An exposed hydrophobic side chain is worth burying, but a charged one is costly to take out of water unless it gets a partner. The site considered here, on the anaerobic ribonucleoside-triphosphate reductase-activating protein, has both kinds close together, spread over strands and loops. An 82-residue minibinder was edited against this mixed surface, with each mutant made from the best sequence so far, called the working design. All structures were modelled, and whether an edit strengthened, weakened or maintained binding was decided by computation, with nothing measured.

Target sequence: MISVIKIVEDTTVDGPGFRTTVYAAGCPNACPGCHNPQSWDIGAGTLMTTEEIMRVIRADEFADVTFSGGDPMFQPEGFAELAEAVKRETGKNIWCYTGYKFERLRHDRRQAELLQYIDVLVDGPYVESLRDRDVLFRGSRNQRLIDVQASLREGEVVLYAQ

Starting binder: SVREEINRIISDPRLSNFEKARAIYAVLMRYFPGLGSVSRPGIPSSKKETREEAISALREAAKAIGDPKVERYIQKIIRHLQ

Computed backbone of the complex, before any changes:
Amino acid sequence: MISVIKIVEDTTVDGPGFRTTVYAAGCPNACPGCHNPQSWDIGAGTLMTTEEIMRVIRADEFADVTFSGGDPMFQPEGFAELAEAVKRETGKNIWCYTGYKFERLRHDRRQAELLQYIDVLVDGPYVESLRDRDVLFRGSRNQRLIDVQASLREGEVVLYAQ
Amino acid sequence: SVREEINRIISDPRLSNFEKARAIYAVLMRYFPGLGSVSRPGIPSSKKETREEAISALREAAKAIGDPKVERYIQKIIRHLQ
């Protein structure tokens, strides 16, 4: 079960190609300049099962998957179940947006479990004073695009090369 | 040109229809990087002629490939360019 604000098909700004983006409810931080302050409350979402979300994901054979919204890492167990199903049933690419840093996520068992299914992590909080309109797939220049699988193999952060 | 790059993809016998669709989108991202920018969505008016060439080439590609799933994917690209 995941508390979900919305699922949006055919997004283009949160990863390469057209994506099905699951917008999570709940965020541990009230970031200044946040574009979705209404998403900070985990109670603002609707509870959805993995199967309900997978129906939307399966509807478009070509669209990959993005986890975004509040912070998916605030619901790591639910998103890990979903991510496992996405990989097992479809093999689709998974991008994840989080205010947590990659180095911190590895030290929490539940968040580390979710990481194992993520292809690219966009980590770091959105910072309004660092907003950069020219960078792809990031809202502010402090955020990183991390190749999660390469980073796990190497034991250190490997940036996603686009 | 955007048309020439799309035509090379269509003609590549090593690519599946799925791979062709993904490659076509990648070409469009190089010509229209605003498609992937969270802070600058949309296509600048200064690229209107390149956009029209791309849309024309995309329609031809959809017809040439002849796969209904690829056609739906290409129509999504066209909608985002318009």
């Amino acid at each position: 079960m995941i508390s979900v604000i919305k699922i949006v098909e055919d997004t283009t700004v949160d990863g390469p190609g057209f994506r099905t983006t699951v917008y999570a409810a709940g965020c541990p931080n009230a970031c200044p300049g946040c574009h979705n302050p209404q998403s900070w409350d985990i109670g603002a979402g609707t509870l959805m099962t993995t199967e309900e979300i997978m129906r939307v994901i399966r509807a478009d054979e070509f669209a990959d998957v993005t986890f975004s919204g509040g912070d998916p890492m605030f619901q790591p167990e639910g998103f890990a179940e979903l991510a496992e199903a996405v990989k097992r049933e479809t093999g689709k690419n998974i991008w994840c947006y989080t205010g947590y840093k990659f180095e911190r996520l590895r030290h929490d068992r539940r968040q580390a479990e979710l990481l194992q299914y993520i292809d690219v992590l966009v980590d770091g909080p959105y910072v309004e004073s660092l907003r950069d309109r020219d960078v792809l797939f990031r809202g502010s220049r402090n955020q990183r695009l991390i190749d999660v699988q390469a980073s796990l193999r190497e034991g250190e952060v490997v940036l996603y090369a686009q | 040109s955007v048309r020439e790059e799309i035509n090379r993809i269509i003609s590549d016998p090593r690519l599946s229809n799925f791979e062709k669709a993904r490659a076509i989108y990648a070409v469009l991202m190089r010509y229209f990087p605003g498609l992937g920018s969270v802070s600058r969505p949309g296509i600048p008016s200064s690229k209107k002629e390149t956009r029209e060439e791309a849309i024309s080439a995309l329609r031809e590609a959809a017809k040439a490939i002849g796969d209904p799933k690829v056609e739906r994917y290409i129509q999504k690209i066209i909608r985002h360019l318009q």

## Mutant 1: positions 36 and 77

Gly36→Ala/Ile77→Val was predicted to be neutral. The pair added a methyl group in a binder loop and removed one from helix 4. The model could not place the binder reliably on the target with or without these edits, so there were no contacts to compare, and the starting sequence remained the working design.

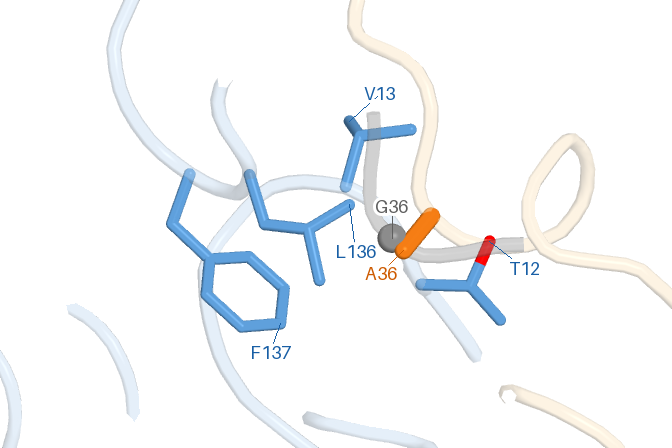
Gly36→Ala near target Thr12, Val13, Leu136 and Phe137, with the old residue in gray, the new one in orange and the target's residues in blue. The close-ups each come from a single predicted structure, whose polar contacts are dashed; the discussion ignores those that don't recur across predictions.

## Mutant 2: position 18

With Phe18→Tyr, in helix 2 of the binder, predicted binding was far stronger, and the edit was kept. A well-defined complex emerged, in which the tyrosine rested against target Phe62 and formed a hydrogen bond to target Asp64. Tyrosine differs from phenylalanine only by a hydroxyl group, so that directional bond to a carboxylate probably helped settle the binder in one orientation.

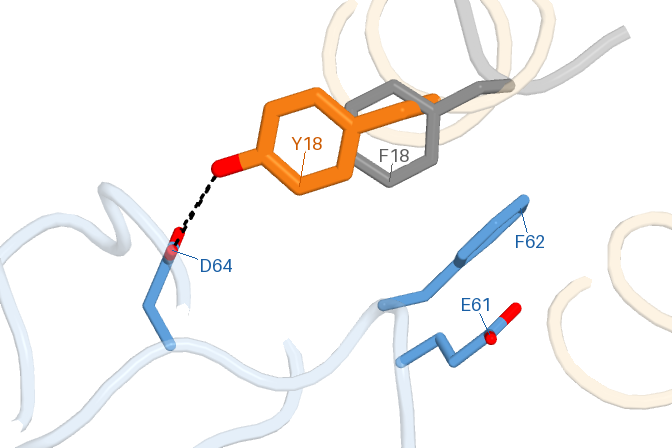
Binder Phe18→Tyr beside target Glu61, Phe62 and Asp64.

## Mutant 3: positions 33 and 35

The loop edits Pro33→Glu/Leu35→Ile scored about level with the working design and were dropped. Pro33 had grazed target Leu136, whereas glutamate found no lasting partner. Ile35 leaned on Leu136, but Leu35's backbone hydrogen bond to target Thr12 was gone, as was the contact of binder His80 with the target's own Phe18. Gains and losses may have offset each other.

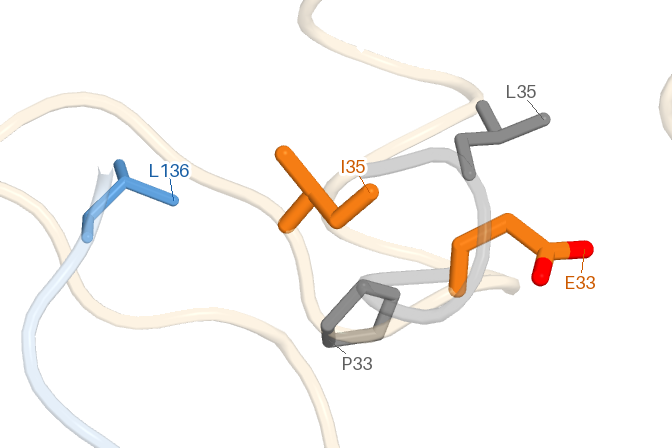
Pro33→Glu/Leu35→Ile near target Leu136, with the old binder overlaid on the new pose.

## Mutant 4: position 73

Tyr73→Asn, in helix 4, was computed to be unfavorable, so tyrosine stayed. It had touched both target Phe18 and Phe62 while hydrogen bonding to the Phe18 backbone. The smaller asparagine reached only Phe62, and binder Leu35 lost its backbone bond to target Thr12. Binder Tyr18 picked up contacts with target Asp64, Lys92 and Asn93, but these apparently could not replace a ring that spanned both phenylalanines.

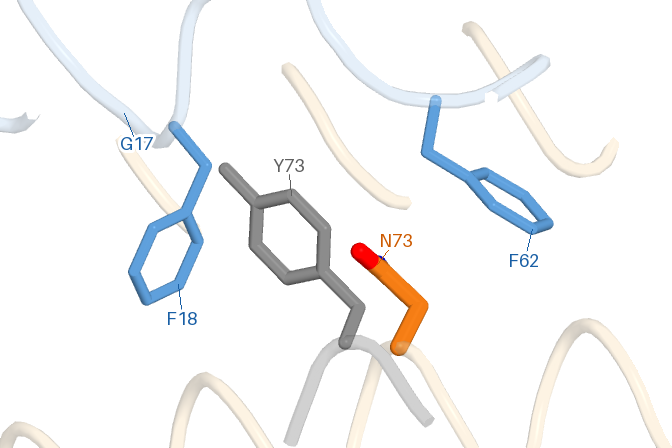
Tyr73→Asn with target Gly17, Phe18 and Phe62.

## Mutant 5: position 17

Asn17→Glu, in helix 2, left predicted binding essentially unchanged and was not adopted. Glutamate lay against target Phe62, which asparagine had only brushed. Binder Tyr18 gained contacts with target Asp64 and Asn93, and binder His80 with target Thr12, while Tyr73 lost its hydrogen bond to the target backbone. Extra contacts did not amount to a better prediction.

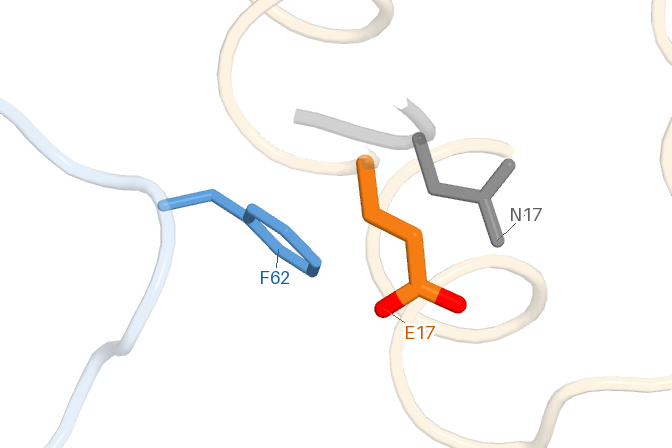
Asn17→Glu next to target Phe62.

## Mutant 6: positions 76 and 80

Lys76→Met/His80→Asn made the design far less likely to bind, by the model, and was discarded. Both original helix 4 residues had rested on target Phe18, and Lys76 had also formed salt bridges with target Asp10 and Asp60. The mutant no longer docked in any dependable way. Methionine resembles lysine's hydrocarbon stem but lacks its charge, which makes the salt bridges a plausible explanation, although the two edits cannot be separated.

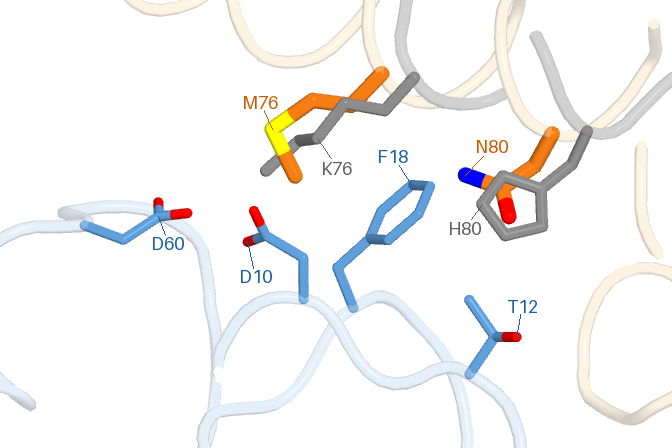
Lys76→Met/His80→Asn with target Asp10, Thr12, Phe18 and Asp60.

## Mutant 7: position 69

Lys69→Phe, also in helix 4, scored far below the working design, which kept its lysine. Either side chain lay against target Glu61 and Phe62, but only lysine could form a salt bridge with Glu61. Since the neighbors stayed the same, the missing charge is the likely cause: phenylalanine crowded a carboxylate without offering it a polar partner.

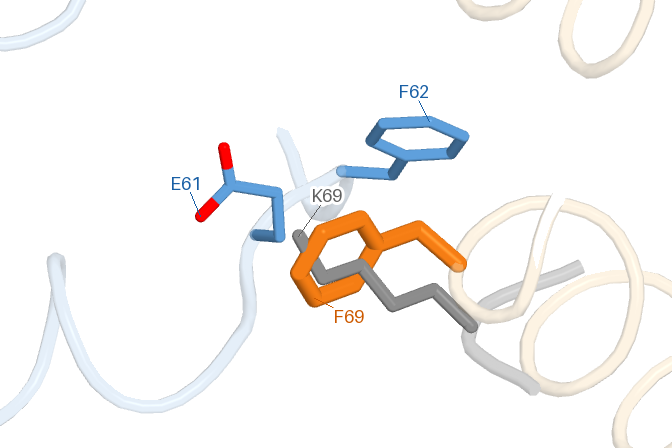
Lys69→Phe beside target Glu61 and Phe62.

## Mutant 8: position 73 again

Tyr73→Leu was predicted to be strongly deleterious and was rejected. With the tyrosine gone from target Phe18 and Phe62, the model found no convincing placement for the binder. Hydrophobicity alone therefore seems insufficient here, and the asparagine and leucine results together suggest a need for the reach and flat face of a ring. The contacts do not explain why leucine cost more than asparagine.

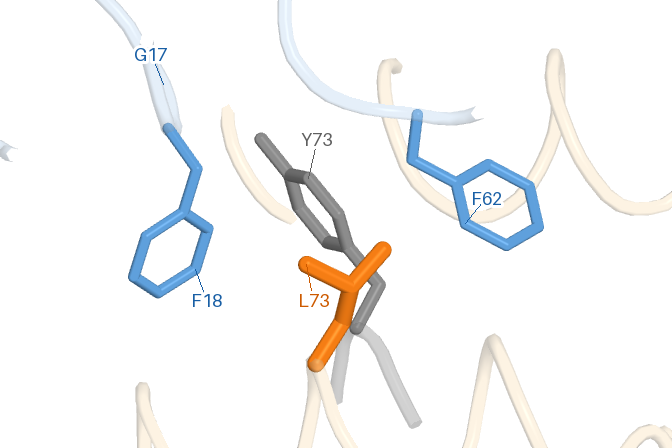
Tyr73→Leu with target Gly17, Phe18 and Phe62.

## Mutant 9: position 25

Tyr25→His, in helix 2, was computed to be favorable and joined the working design. Histidine covered target Gly17 and Phe18, as tyrosine had, and binder Arg22 now also reached target Pro16. Glycine lets a partner come close to the backbone, so the smaller ring may have allowed the helix to sit more snugly along this loop.

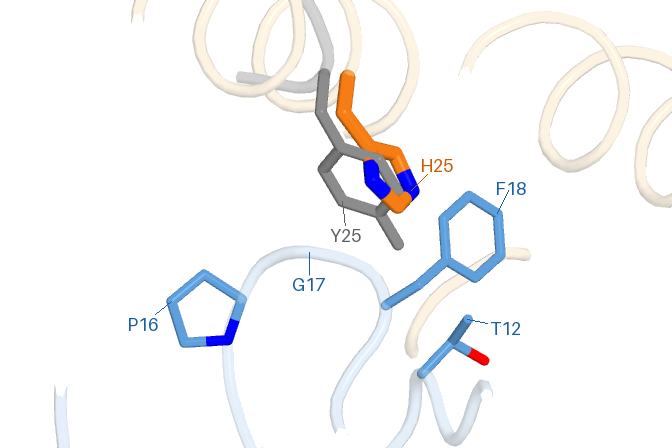
Tyr25→His among target Thr12, Pro16, Gly17 and Phe18.

## Mutant 10: positions 18, 22, 76 and 77

Predicted binding was far weaker with Tyr18→Leu/Arg22→His/Lys76→His/Ile77→Leu, and the set was abandoned. In helix 2, Tyr18 had hydrogen bonded to target Asp64, and Arg22 had formed a salt bridge with it. In helix 4, Lys76 had paired with target Asp10 and Asp60, while Ile77 touched target Phe18.

The mutant's position on the target became uncertain. Leucine's side chain cannot hydrogen bond, and histidine is shorter than arginine or lysine and mostly uncharged at neutral pH. Several acids probably lost their partners at once, but no single edit can be blamed.

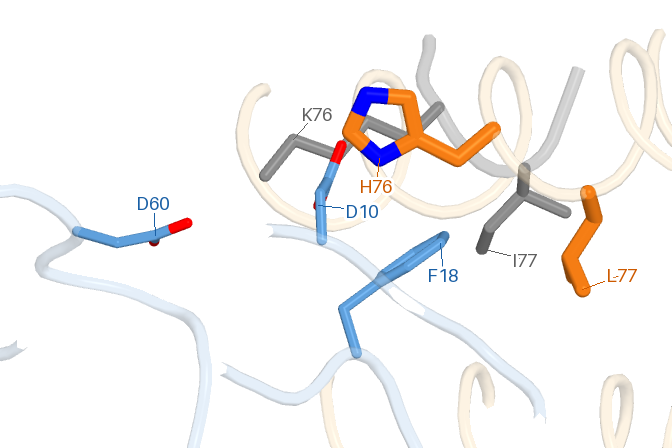
Lys76→His/Ile77→Leu, two of the four edits, with target Asp10, Phe18 and Asp60.

## Mutant 11: position 29

Met29→Gln, in helix 2, was less likely to bind, by the model, so methionine was retained. It had nestled against target Leu136, whereas glutamine lost that contact and merely skimmed target Thr12. The two side chains are similar in length, which suggests that the polar amide was a poor match for leucine's hydrocarbon surface.

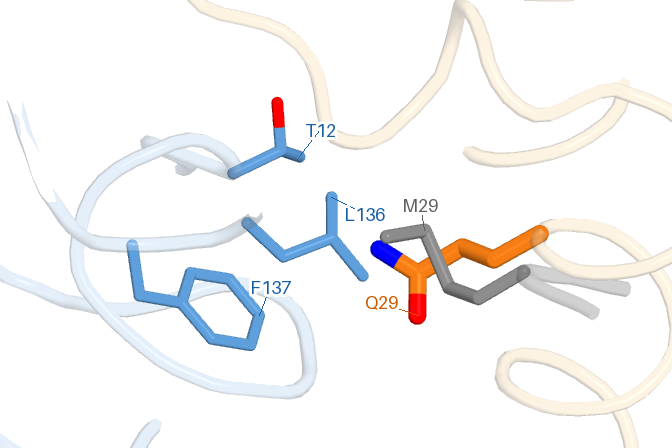
Met29→Gln near target Thr12, Leu136 and Phe137.

## Mutant 12: position 47

Lys47→Arg was predicted to be neutral and was not carried forward. Neither side chain at this loop position engaged the target consistently, and the edit preserved the positive charge, so the interface presumably felt little difference.

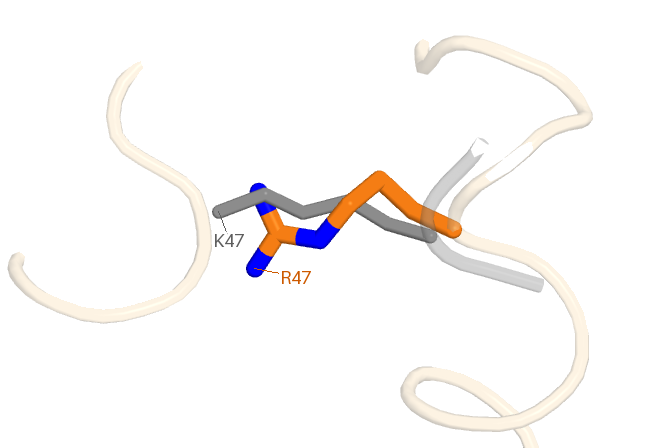
Lys47→Arg, with the old binder overlaid on the new pose and no target residue near enough to draw.

## Mutant 13: positions 37 and 77

Ser37→Gln/Ile77→Leu scored above the working design and replaced it. In the binder loop, Ser37 had hydrogen bonded to the backbone of target Arg133, while glutamine made only glancing contact with target Val13 and Arg133. In helix 4, leucine met target Phe18 just as isoleucine had. These contacts do not account for the gain, and neither edit was tested alone.

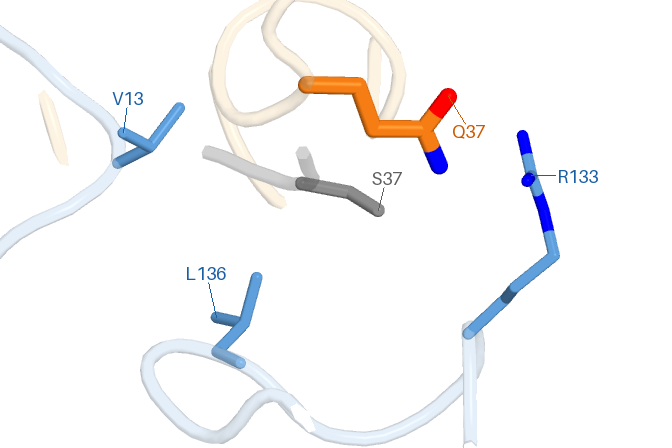
Ser37→Gln with target Val13, Arg133 and Leu136.

## Mutant 14: position 39

Predicted binding hardly moved with Ser39→Gly, and serine stayed. This loop residue had no persistent contact with the target in either form. Any flexibility that glycine added brought no evident benefit or cost.

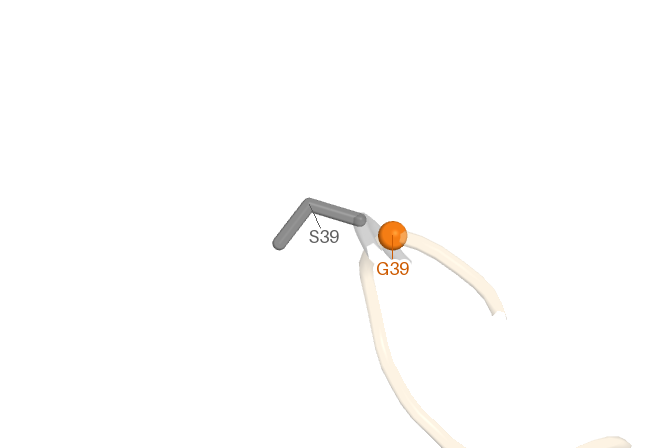
Ser39→Gly, with no target residue close enough to show.

## Mutant 15: positions 5, 38, 44 and 80

Glu5→Asp/Val38→Pro/Pro44→Ala/His80→Leu was predicted to be beneficial, and all four edits were kept. Position 5 in helix 1 and position 44 in a loop had no regular target partners before or after. Pro38 took over valine's contact with target Val13, and Leu80 took over histidine's with target Phe18.

The loop's interactions also shifted. Binder Gly36 and Gln37 now hydrogen bonded to target Thr12 in place of Leu35, and Gln37 settled onto Val13. Elsewhere, binder Tyr73 lost its bond to the target backbone. Proline may have steadied the loop, and leucine may suit the phenylalanine better, but the gain belongs to the set.

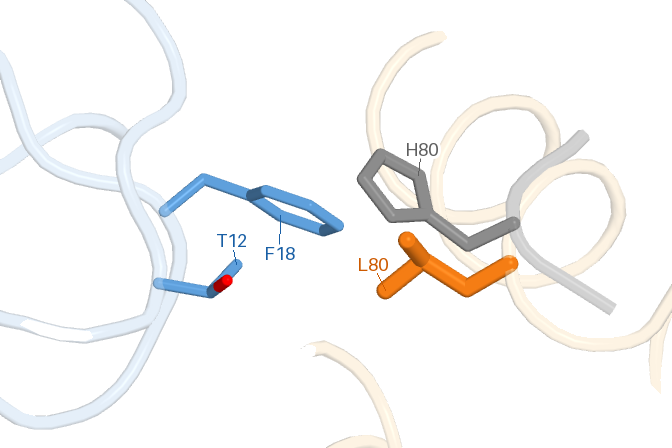
His80→Leu beside target Thr12 and Phe18.

## Mutant 16: position 40

Arg40→Leu was computed to be neutral, leaving the working design as it was. Arginine had lain against target Leu136, while leucine only just reached target Arg133. That suggests this loop position contributed little, and making it hydrophobic did not create a better contact.

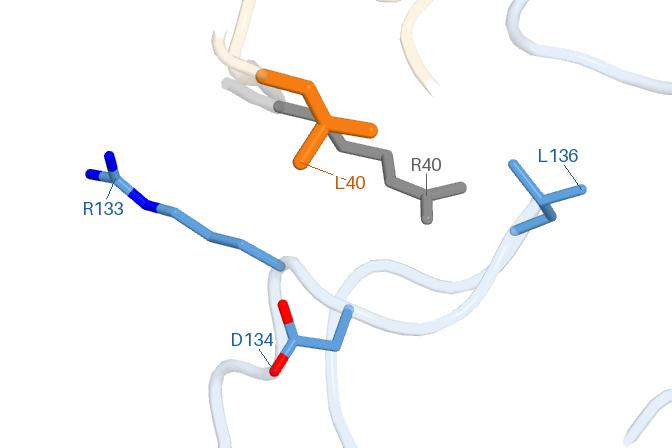
Arg40→Leu near target Arg133, Asp134 and Leu136.

## The resulting design

The best design overall was mutant 15, whose predicted binding was far stronger than that of the start and whose interface was modelled with confidence. It carried Glu5→Asp/Phe18→Tyr/Tyr25→His/Ser37→Gln/Val38→Pro/Pro44→Ala/Ile77→Leu/His80→Leu.

Final binder: SVREDINRIISDPRLSNYEKARAIHAVLMRYFPGLGQPSRPGIASSKKETREEAISALREAAKAIGDPKVERYIQKLIRLLQ

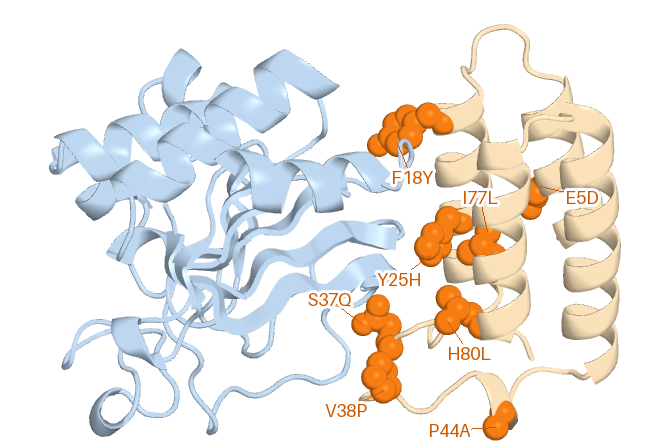
The whole final complex, with the target in pale blue, the binder in pale orange and side chains that differ from the start as orange spheres.

## What this target wants

The predictions favor a binder that covers target Phe18 and Phe62 while pairing with the acids around them. On binder helix 4, that means tyrosine at 73 to span both rings, supported by nonpolar Val70, Leu77 and Leu80. The tyrosine's ring appears to matter more than its hydrogen bond, which the best design lacked. Lysines at 69 and 76 supply positive charge, the first for target Glu61 and the second for Asp10 and Asp60, though only position 69 was tested alone.

On helix 2, the predictions favor a ring with a hydrogen bond donor at 18, where tyrosine gave the one large gain and shared target Asp64 with binder Arg22. They also prefer a compact histidine at 25, over target Gly17 and Phe18, and a nonpolar methionine at 29 against target Leu136. Binder loop residues Gly36, Gln37 and Pro38 extend the interface across target Thr12 and Val13.

The edits to avoid, by the model, are those that strip the target's acids of their partners, replace the ring at 73 with a smaller side chain, or put a polar amide at 29. Single edits at loop positions 39, 40 and 47 made little predicted difference.